Side-chain swaps in a minibinder for a bacterial phosphohydrolase

The target is a metal-dependent phosphohydrolase from bacteria.

Target sequence: MLNPIIESVLEKVKKQLSTSMPSHDWEHTKRVLKLAIHIGEKEGADVEILKLASLLHDIGREEQRKSGGEVCHAEAGAKMASRILKGLDLEPEKVEEVVHCIEVHRSKSDRQRRSLEAKVLYDADKLDGIGAVGIGRAFVFAGEIGARLYDKDFDIGEVDPESDVKTAYSQFLLSSKYVRDWILTEEGRRIAEDRHHFMVDFFERFNHEVEGEL
Starting binder sequence: SKLLRLLRLVFRRYNDGDPDEDFDFYMSLAEAAVAYLESDDPEERRKGRERMEKYPELSDLIEDIARVVENGEPLERFGDLVNKLYVKIEELQ

Backbone model:
Amino acid sequence: MLNPIIESVLEKVKKQLSTSMPSHDWEHTKRVLKLAIHIGEKEGADVEILKLASLLHDIGREEQRKSGGEVCHAEAGAKMASRILKGLDLEPEKVEEVVHCIEVHRSKSDRQRRSLEAKVLYDADKLDGIGAVGIGRAFVFAGEIGARLYDKDFDIGEVDPESDVKTAYSQFLLSSKYVRDWILTEEGRRIAEDRHHFMVDFFERFNHEVEGEL
Amino acid sequence: SKLLRLLRLVFRRYNDGDPDEDFDFYMSLAEAAVAYLESDDPEERRKGRERMEKYPELSDLIEDIARVVENGEPLERFGDLVNKLYVKIEELQ
């Protein structure tokens, strides 16, 4: 049984995310929550902050979508989270810490201060994009945008980037294979290494099957 | 400009397609590099070069990326260089 504050936040977030695309739905939020708790416990972080921040981290996506991308979901989400949490019986300092996690969870800049909890949330969010789950998400996203199952090998100079580099394997080559280099916590890096090796093995096998070699 | 479209695609993937202030900075450097390397207007080339000279290590990476695109090298080589650029930009901010 969750405490009443966590339950209240959970119900608001579940409702807010009910119209989200499958690649960033309520299930993504639940997986991030589980990863953040695990990493946070190993790293000695405040688990209550992590629960609240993980649940709230994507609530600004509807505002971002309605604005056509003009509004950053981290900024909009931070404002929404502040309003929600101030309506609950929480210490003002804890509200500030949760809002900070949400506000900076997308930032790549070293100039922004990051608490341990903010680092854990960042790692948990990035880790959901790699490993077996990350591969599945990449194929779901490719389907959402009409991408092909795979591309032919090609040089970069001959392809249309809008149609030829949107597949799950292209996403791996251009983005997800580097996620392990971005991870901030020790436990996050341990998970990232394991998930990374799985992705390498998967795409090696996938490419052989595409060529009829296995 | 194909180079600019490719850089935009990868930077958007790094941010899950979400806008942020780092994306704008990355794109402003890419635009300066494209102006320097490809523009027919001498004033645009000059402005592009001046911006690139403020960030010489980033400029070297962007020139390498442009060469990879021009030479038609493998997709993975392009991805490796763009990730190096991304990491270096984060170190500066």
């Amino acid at each position: 049984m969750l405490n009443p504050i966590i339950e209240s936040v959970l119900e608001k977030v579940k409702k807010q995310l009910s119209t989200s695309m499958p690649s960033h739905d309520w299930e993504h939020t639940k997986r991030v929550l589980k990863l953040a708790i695990h990493i946070g416990e190993k790293e000695g972080a405040d688990v209550e902050i992590l629960k609240l921040a993980s649940l709230l981290h994507d609530i600004g996506r509807e505002e971002q979508r309605k604005s056509g991308g003009e509004v950053c979901h981290a900024e909009a989400g931070a404002k929404m989270a502040s309003r929600i949490l101030k309506g609950l019986d929480l210490e003002p300092e804890k509200v500030e810490e949760v809002v900070h996690c949400i506000e900076v969870h997308r930032s790549k800049s070293d100039r922004q201060r990051r608490s341990l909890e903010a680092k854990v949330l960042y790692d948990a969010d990035k880790l959901d994009g790699i490993g077996a789950v990350g591969i599945g998400r990449a194929f779901v996203f490719a389907g959402e945008i009409g991408a092909r199952l795979y591309d032919k090998d090609f040089d970069i100079g001959e392809v249309d980037p809008e149609s030829d580099v949107k597949t799950a394997y292209s996403q791996f080559l251009l983005s997800s294979k580097y996620v392990r280099d971005w991870i901030l916590t020790e436990e996050g890096r341990r998970i990232a290494e394991d998930r990374h090796h799985f992705m390498v093995d998967f795409f090696e096998r996938f490419n052989h099957e595409v060529e009829g070699e296995l | 400009s194909k180079l600019l479209r490719l850089l935009r695609l990868v930077f958007r993937r790094y941010n899950d397609g979400d806008p942020d202030e780092d994306f704008d900075f990355y794109m402003s450097l890419a635009e300066a590099a494209v102006a320097y390397l490809e523009s027919d207007d001498p004033e645009e080339r000059r402005k592009g070069r001046e911006r690139m000279e403020k960030y010489p290590e980033l400029s070297d990476l962007i020139e390498d990326i442009a060469r990879v695109v021009e030479n038609g090298e493998p997709l993975e080589r392009f991805g490796d260089l763009v990730n190096k650029l991304y990491v270096k930009i984060e170190e500066l901010q």

Every structure and binding outcome here is computed, not measured, and would need experiments to confirm it.

The first step makes the swaps P19D + N83Y. The binder bearing them is predicted to stick to the target better than the starting design, so both are carried forward. On helix 5, binder Asn83 packs on the target's Tyr178 and hydrogen-bonds to its Trp182. Tyr83 packs on both and hydrogen-bonds to target Asp181 and Trp182, probably because it offers a ring and a hydroxyl together. Residue 19, in a loop, only grazes the target either way. The swaps were not tested apart.

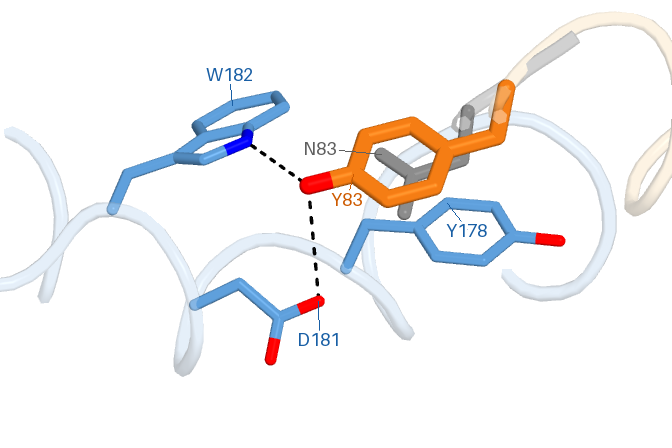
Close-up of N83Y, with the old side chain gray, the new one orange, and target Tyr178, Asp181 and Trp182 blue. Throughout, dashed lines are the polar contacts of just the one model drawn; some don't hold up in repeat predictions, and the text doesn't count them.

The next step tries R13Y + N15Q + E73R + Y83F. On the matter of these four, predicted binding suffers, and the best design so far stays. On helix 1, Tyr13 keeps Arg13's side-chain hydrogen bond to the backbone of target Val165 and gains packing. Gln15 adds a backbone hydrogen bond to target Arg106, and Arg73 keeps its backbone pairing with target Ile156. Phe83 still packs well but, lacking the hydroxyl, loses the hydrogen bonds to Asp181 and Trp182. That may contribute, though the four came together.

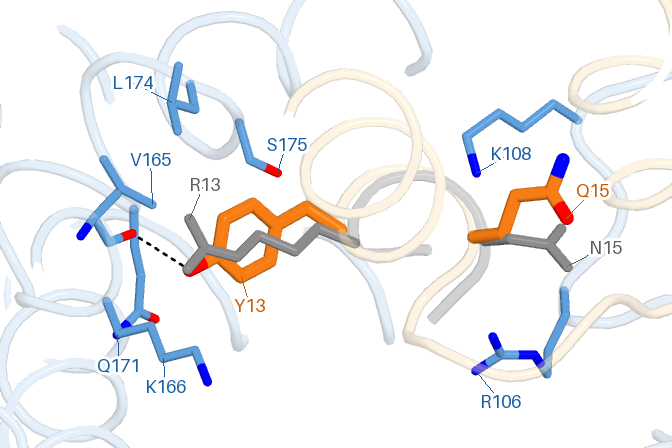
Close-up of R13Y and N15Q near target Arg106, Lys108, Val165, Lys166, Gln171, Leu174 and Ser175.

Now come D18E + V68A + E76Y + Y83W. In terms of binding the target, they presumably make the binder far inferior to the best design so far, and none is kept. Loop residue Asp18 pairs with target Arg106 and hydrogen-bonds to Gln64; Glu18 keeps the charge on a longer arm. On helix 5, Glu76 pairs with target Lys177, a partnership an uncharged tyrosine cannot keep. Val68 only brushes Ile156. The model gives no reliable placement for this variant, so the contacts cannot settle the cause.

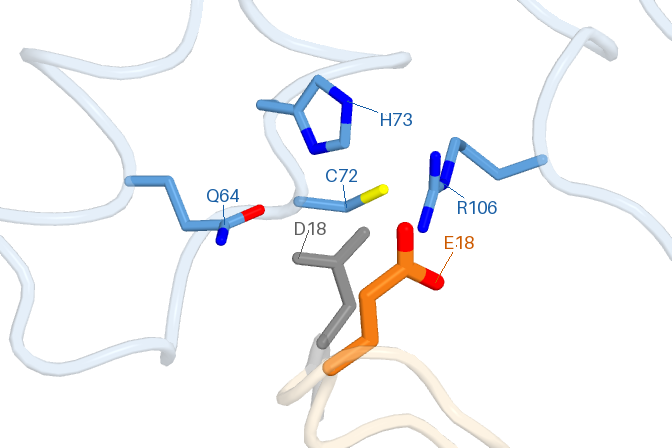
Close-up of D18E near target Gln64, Cys72, His73 and Arg106.

The following step combines Y14W + N15G + G79A + I89M. The binding call against the target is a predicted loss, and the swaps are dropped. On helix 1, Trp14 keeps Tyr14's side-chain hydrogen bond to the backbone of target Leu174 and its packing on Trp182, but trades Ser175 for Leu174 and Tyr178. Gly15 touches the target as faintly as Asn15, Ala79 keeps its backbone hydrogen bond to Tyr178, and residue 89 makes no steady contact. These contacts do not clearly explain the result.

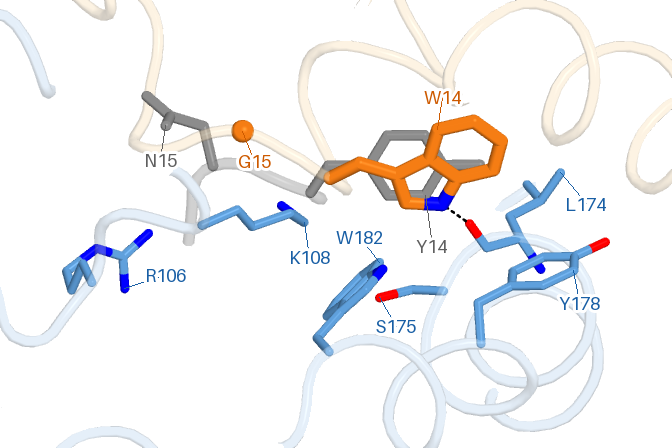
Close-up of Y14W and N15G near target Arg106, Lys108, Leu174, Ser175, Tyr178 and Trp182.

Next are R13D + N15G + G72E + Y83F. The binder bearing them is predicted to stick to the target far worse than the best design so far, which stands. Asp13 loses Arg13's hydrogen bond to the Val165 backbone and its packing on target Gln171. In a loop, Glu72 now packs on target Gly157 but sits close to Glu158, where like charges should repel. Phe83 again gives up its hydrogen bonds. Any of these may contribute; the step does not separate them.

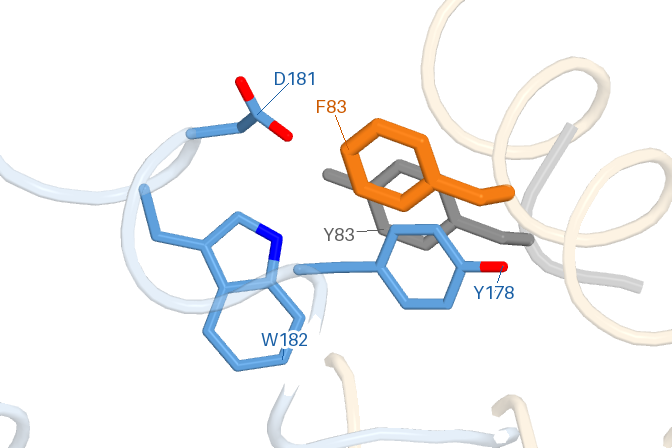
Close-up of Y83F near target Tyr178, Asp181 and Trp182.

The pair L4R + L75W follows. On the matter of this pair, predicted binding suffers, and neither swap is kept. Residue 4 has no steady target contact before or after. On helix 5, Leu75 packs on target Phe154, Ser170, Leu173 and Leu174. Trp75 spreads toward Asp151, Ile156 and Val165 and gains a hydrogen bond to the Asp155 backbone, yet leaves both leucines. Its bulk may suit this greasy patch poorly, despite the added contacts.

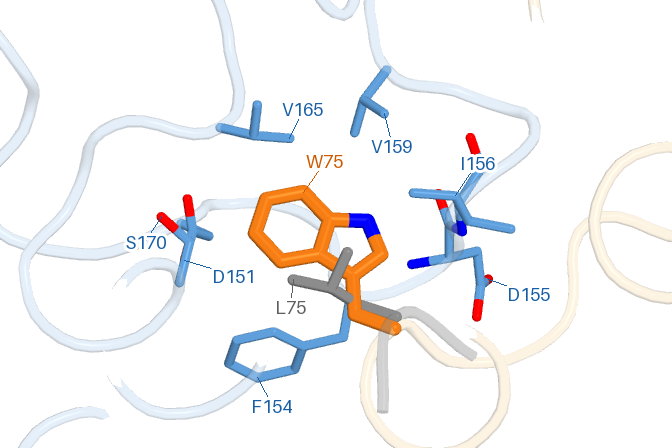
Close-up of L75W near target Asp151, Phe154, Asp155, Ile156, Val159, Val165 and Ser170.

Another pair is Y14K + L75I. In terms of binding the target, it presumably makes the binder far inferior to the best design so far, which remains in place. Lys14 loses every steady contact Tyr14 had: the hydrogen bond to the Leu174 backbone and the packing on target Ser175 and Trp182. Ile75 keeps its backbone pairing with Phe154 and gains Ile156, but leaves Ser170 and Leu173. Losing the aromatic ring at 14 is a likely part of the cause, though the pair was not split.

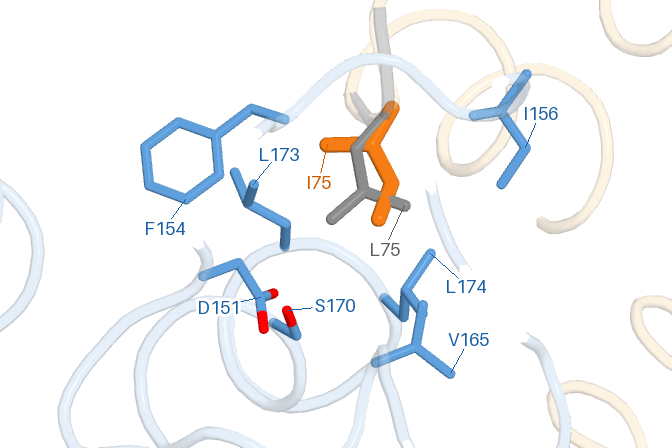
Close-up of L75I near target Asp151, Phe154, Ile156, Val165, Ser170, Leu173 and Leu174.

This step takes R13H + E73L + F78Y + Y83L. The binding call against the target is a large predicted loss, and all four are set aside. Before the change, Phe78 on helix 5 packs on target Ile156 and Leu174, while Tyr83 packs and hydrogen-bonds nearby. Leu83 has neither ring nor hydroxyl, so it cannot replace those bonds. With no dependable pose, blame cannot be shared out.

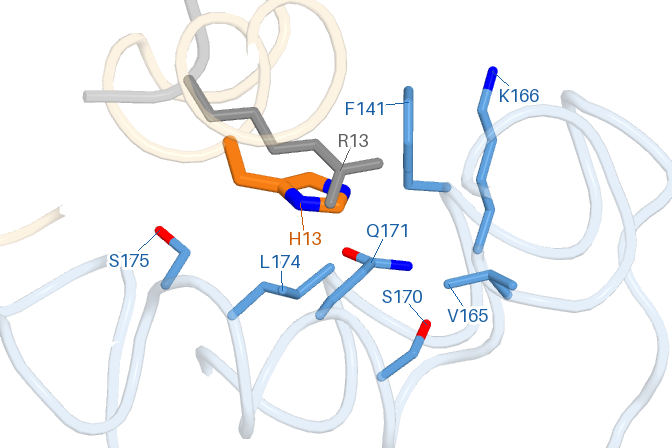
Close-up of R13H near target Phe141, Val165, Lys166, Ser170, Gln171, Leu174 and Ser175.

Then come G72A + L75F. The binder bearing them is predicted to stick to the target worse than the best design so far, so neither is carried on. Ala72 packs on target Asp155, which Gly72 only skims. Phe75 keeps leucine's packing and adds Ile156 and Val165, but loses the backbone pairing with Phe154. The contacts are mostly richer, so they do not explain the result; the ring may simply be too large.

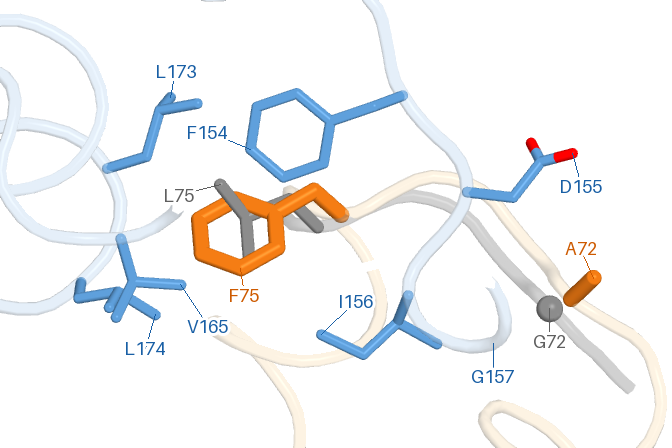
Close-up of L75F and G72A near target Phe154, Asp155, Ile156, Gly157, Val165, Leu173 and Leu174.

The swaps now are R13F + N15G + V68A + L75N. On the matter of these four, predicted binding suffers badly, and the best design so far is unchanged. Asn75 would put a polar group where Leu75 meets target Phe154, Leu173 and Leu174, a plausible mismatch. Phe13 also lacks a side chain able to hydrogen-bond to the Val165 backbone. The modelled pose is too uncertain to show what happens.

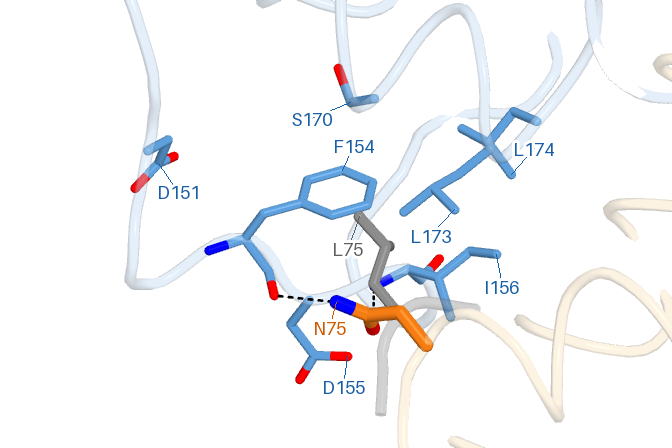
Close-up of L75N near target Asp151, Phe154, Asp155, Ile156, Ser170, Leu173 and Leu174.

Next, R5K + L9I + D80E + E90Y. In terms of binding the target, they presumably make the binder superior to the best design so far, and all four are carried forward. On helix 5, Glu90 has no steady contact, while Tyr90 packs on target Lys108, Ser109 and Trp182 and hydrogen-bonds to the Lys108 backbone. On helix 1, Lys5 and Ile9 both pack on Pro161. Against that, Glu80 loses Asp80's salt bridge with target Lys177. The new aromatic contacts at 90 may outweigh this, but no swap was isolated.

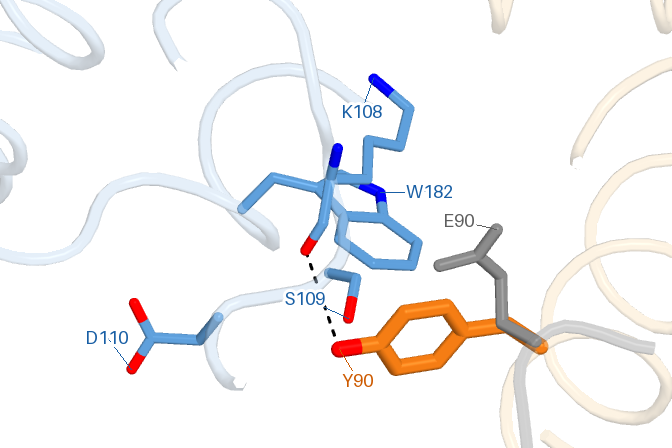
Close-up of E90Y near target Lys108, Ser109, Asp110 and Trp182.

On this new background comes K2F + Y14V. The binding call against the target is a large predicted loss, and both are rejected. At the start of helix 1, Lys2 hydrogen-bonds to the backbone of target Ile156, Gly157 and Val159; Phe2 keeps only the packing on Pro161. Val14 loses Tyr14's side-chain hydrogen bond to the Leu174 backbone and its packing on Ser175. Neither new side chain can hydrogen-bond, which probably matters.

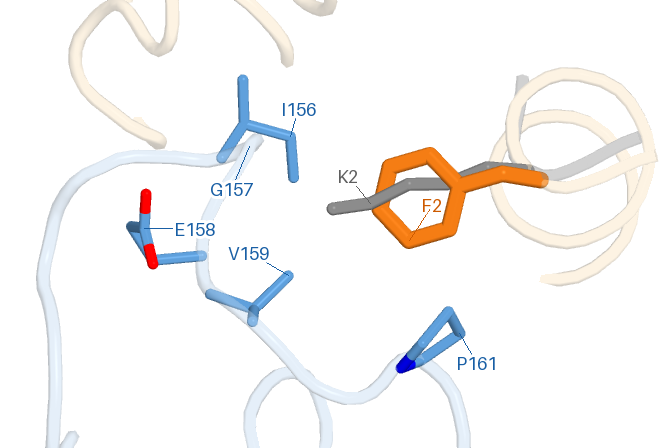
Close-up of K2F near target Ile156, Gly157, Glu158, Val159 and Pro161.

The pair R13N + L75E is next. The binder bearing it is predicted to stick to the target far worse than the best design so far, which is retained. Leu75 packs on target Ser170, Leu173 and Leu174, and a charged glutamate is probably unwelcome beside those leucines. Asn13 is shorter than Arg13 and uncharged. The model does not place this variant with confidence.

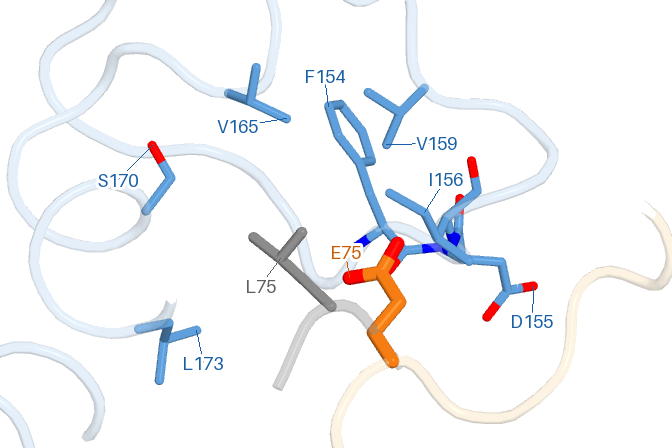
Close-up of L75E, laid onto the earlier design's pose, near target Phe154, Asp155, Ile156, Val159, Val165, Ser170 and Leu173.

Then I9L + R49K. On the matter of this pair, predicted binding is about unaffected, so the best design so far keeps Ile9 and Arg49. Leu9 still packs on target Val165 but leaves Pro161. Residue 49, on helix 3, has no steady target contact either way. Isoleucine and leucine are alike in size and greasiness, which fits the small effect.

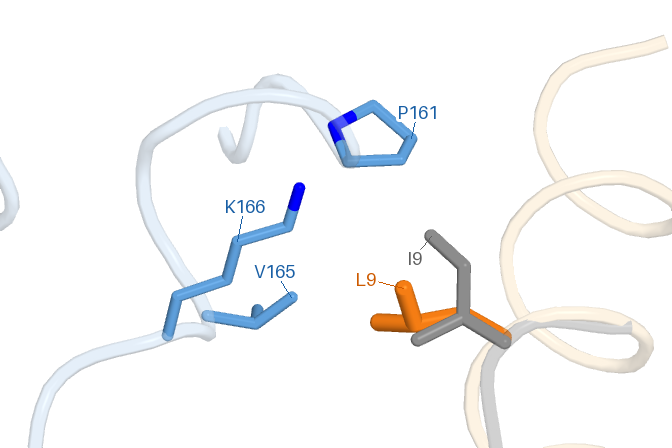
Close-up of I9L near target Pro161, Val165 and Lys166.

Last come D16S + E73D + L75F + F78T. In terms of binding the target, they presumably make the binder far inferior to the best design so far, and none is adopted. Loop residue Asp16 forms a salt bridge with target Lys126, which uncharged Ser16 cannot. Thr78 is smaller and more polar than Phe78, which packs on Ile156 and Leu174. No trustworthy pose emerges, so the causes stay tangled.

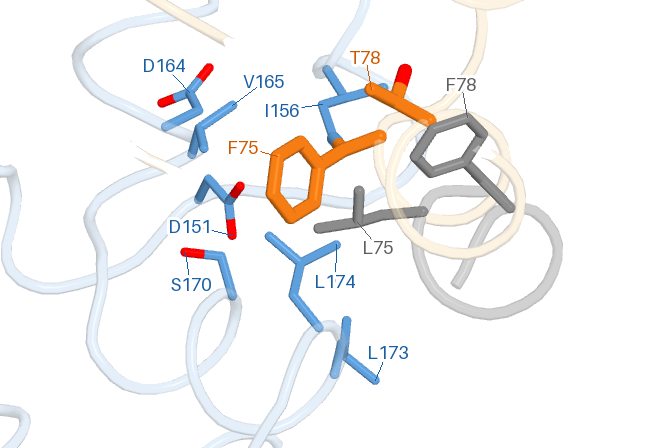
Close-up of L75F and F78T near target Asp151, Ile156, Asp164, Val165, Ser170, Leu173 and Leu174.

The best design overall carries P19D + N83Y + R5K + L9I + D80E + E90Y, and is predicted to bind far better than the starting design.

Final binder sequence: SKLLKLLRIVFRRYNDGDDDEDFDFYMSLAEAAVAYLESDDPEERRKGRERMEKYPELSDLIEDIARVVENGEPLERFGELVYKLYVKIYELQ

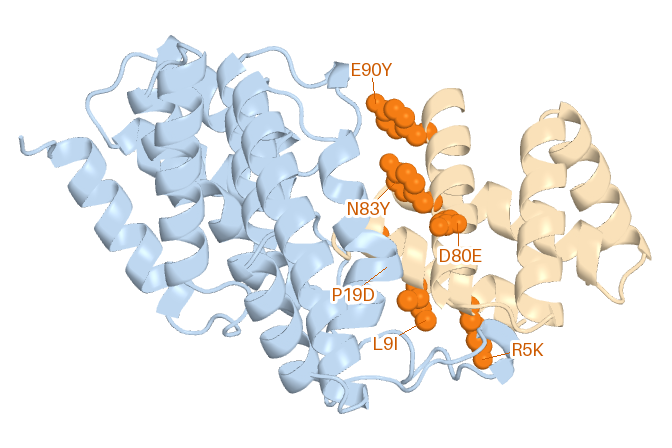
The whole final complex, with the target pale blue, the binder pale orange, and the side chains that differ from the start as orange spheres.

What does this target want from a binder? The predictions favor leucine at binder position 75, against target Leu173 and Leu174: tryptophan, isoleucine, phenylalanine, asparagine and glutamate all came out worse, though always alongside other swaps. They favor tyrosine at 14, 83 and 90, where a ring can pack and a hydroxyl can hydrogen-bond. Position 78 seems to want greasy phenylalanine, and position 9 accepts isoleucine or leucine. Lys2 and Arg13 reach target backbone, and no replacement tried at either helped. Acidic residues at 16, 18 and 76 suit the target's Lys126, Arg106 and Lys177. The predictions advise against polar or charged side chains at 75, loss of the ring at 14, and a new acid at 72, near target Glu158. Because nearly every swap was tested in company, these are leanings, not settled rules.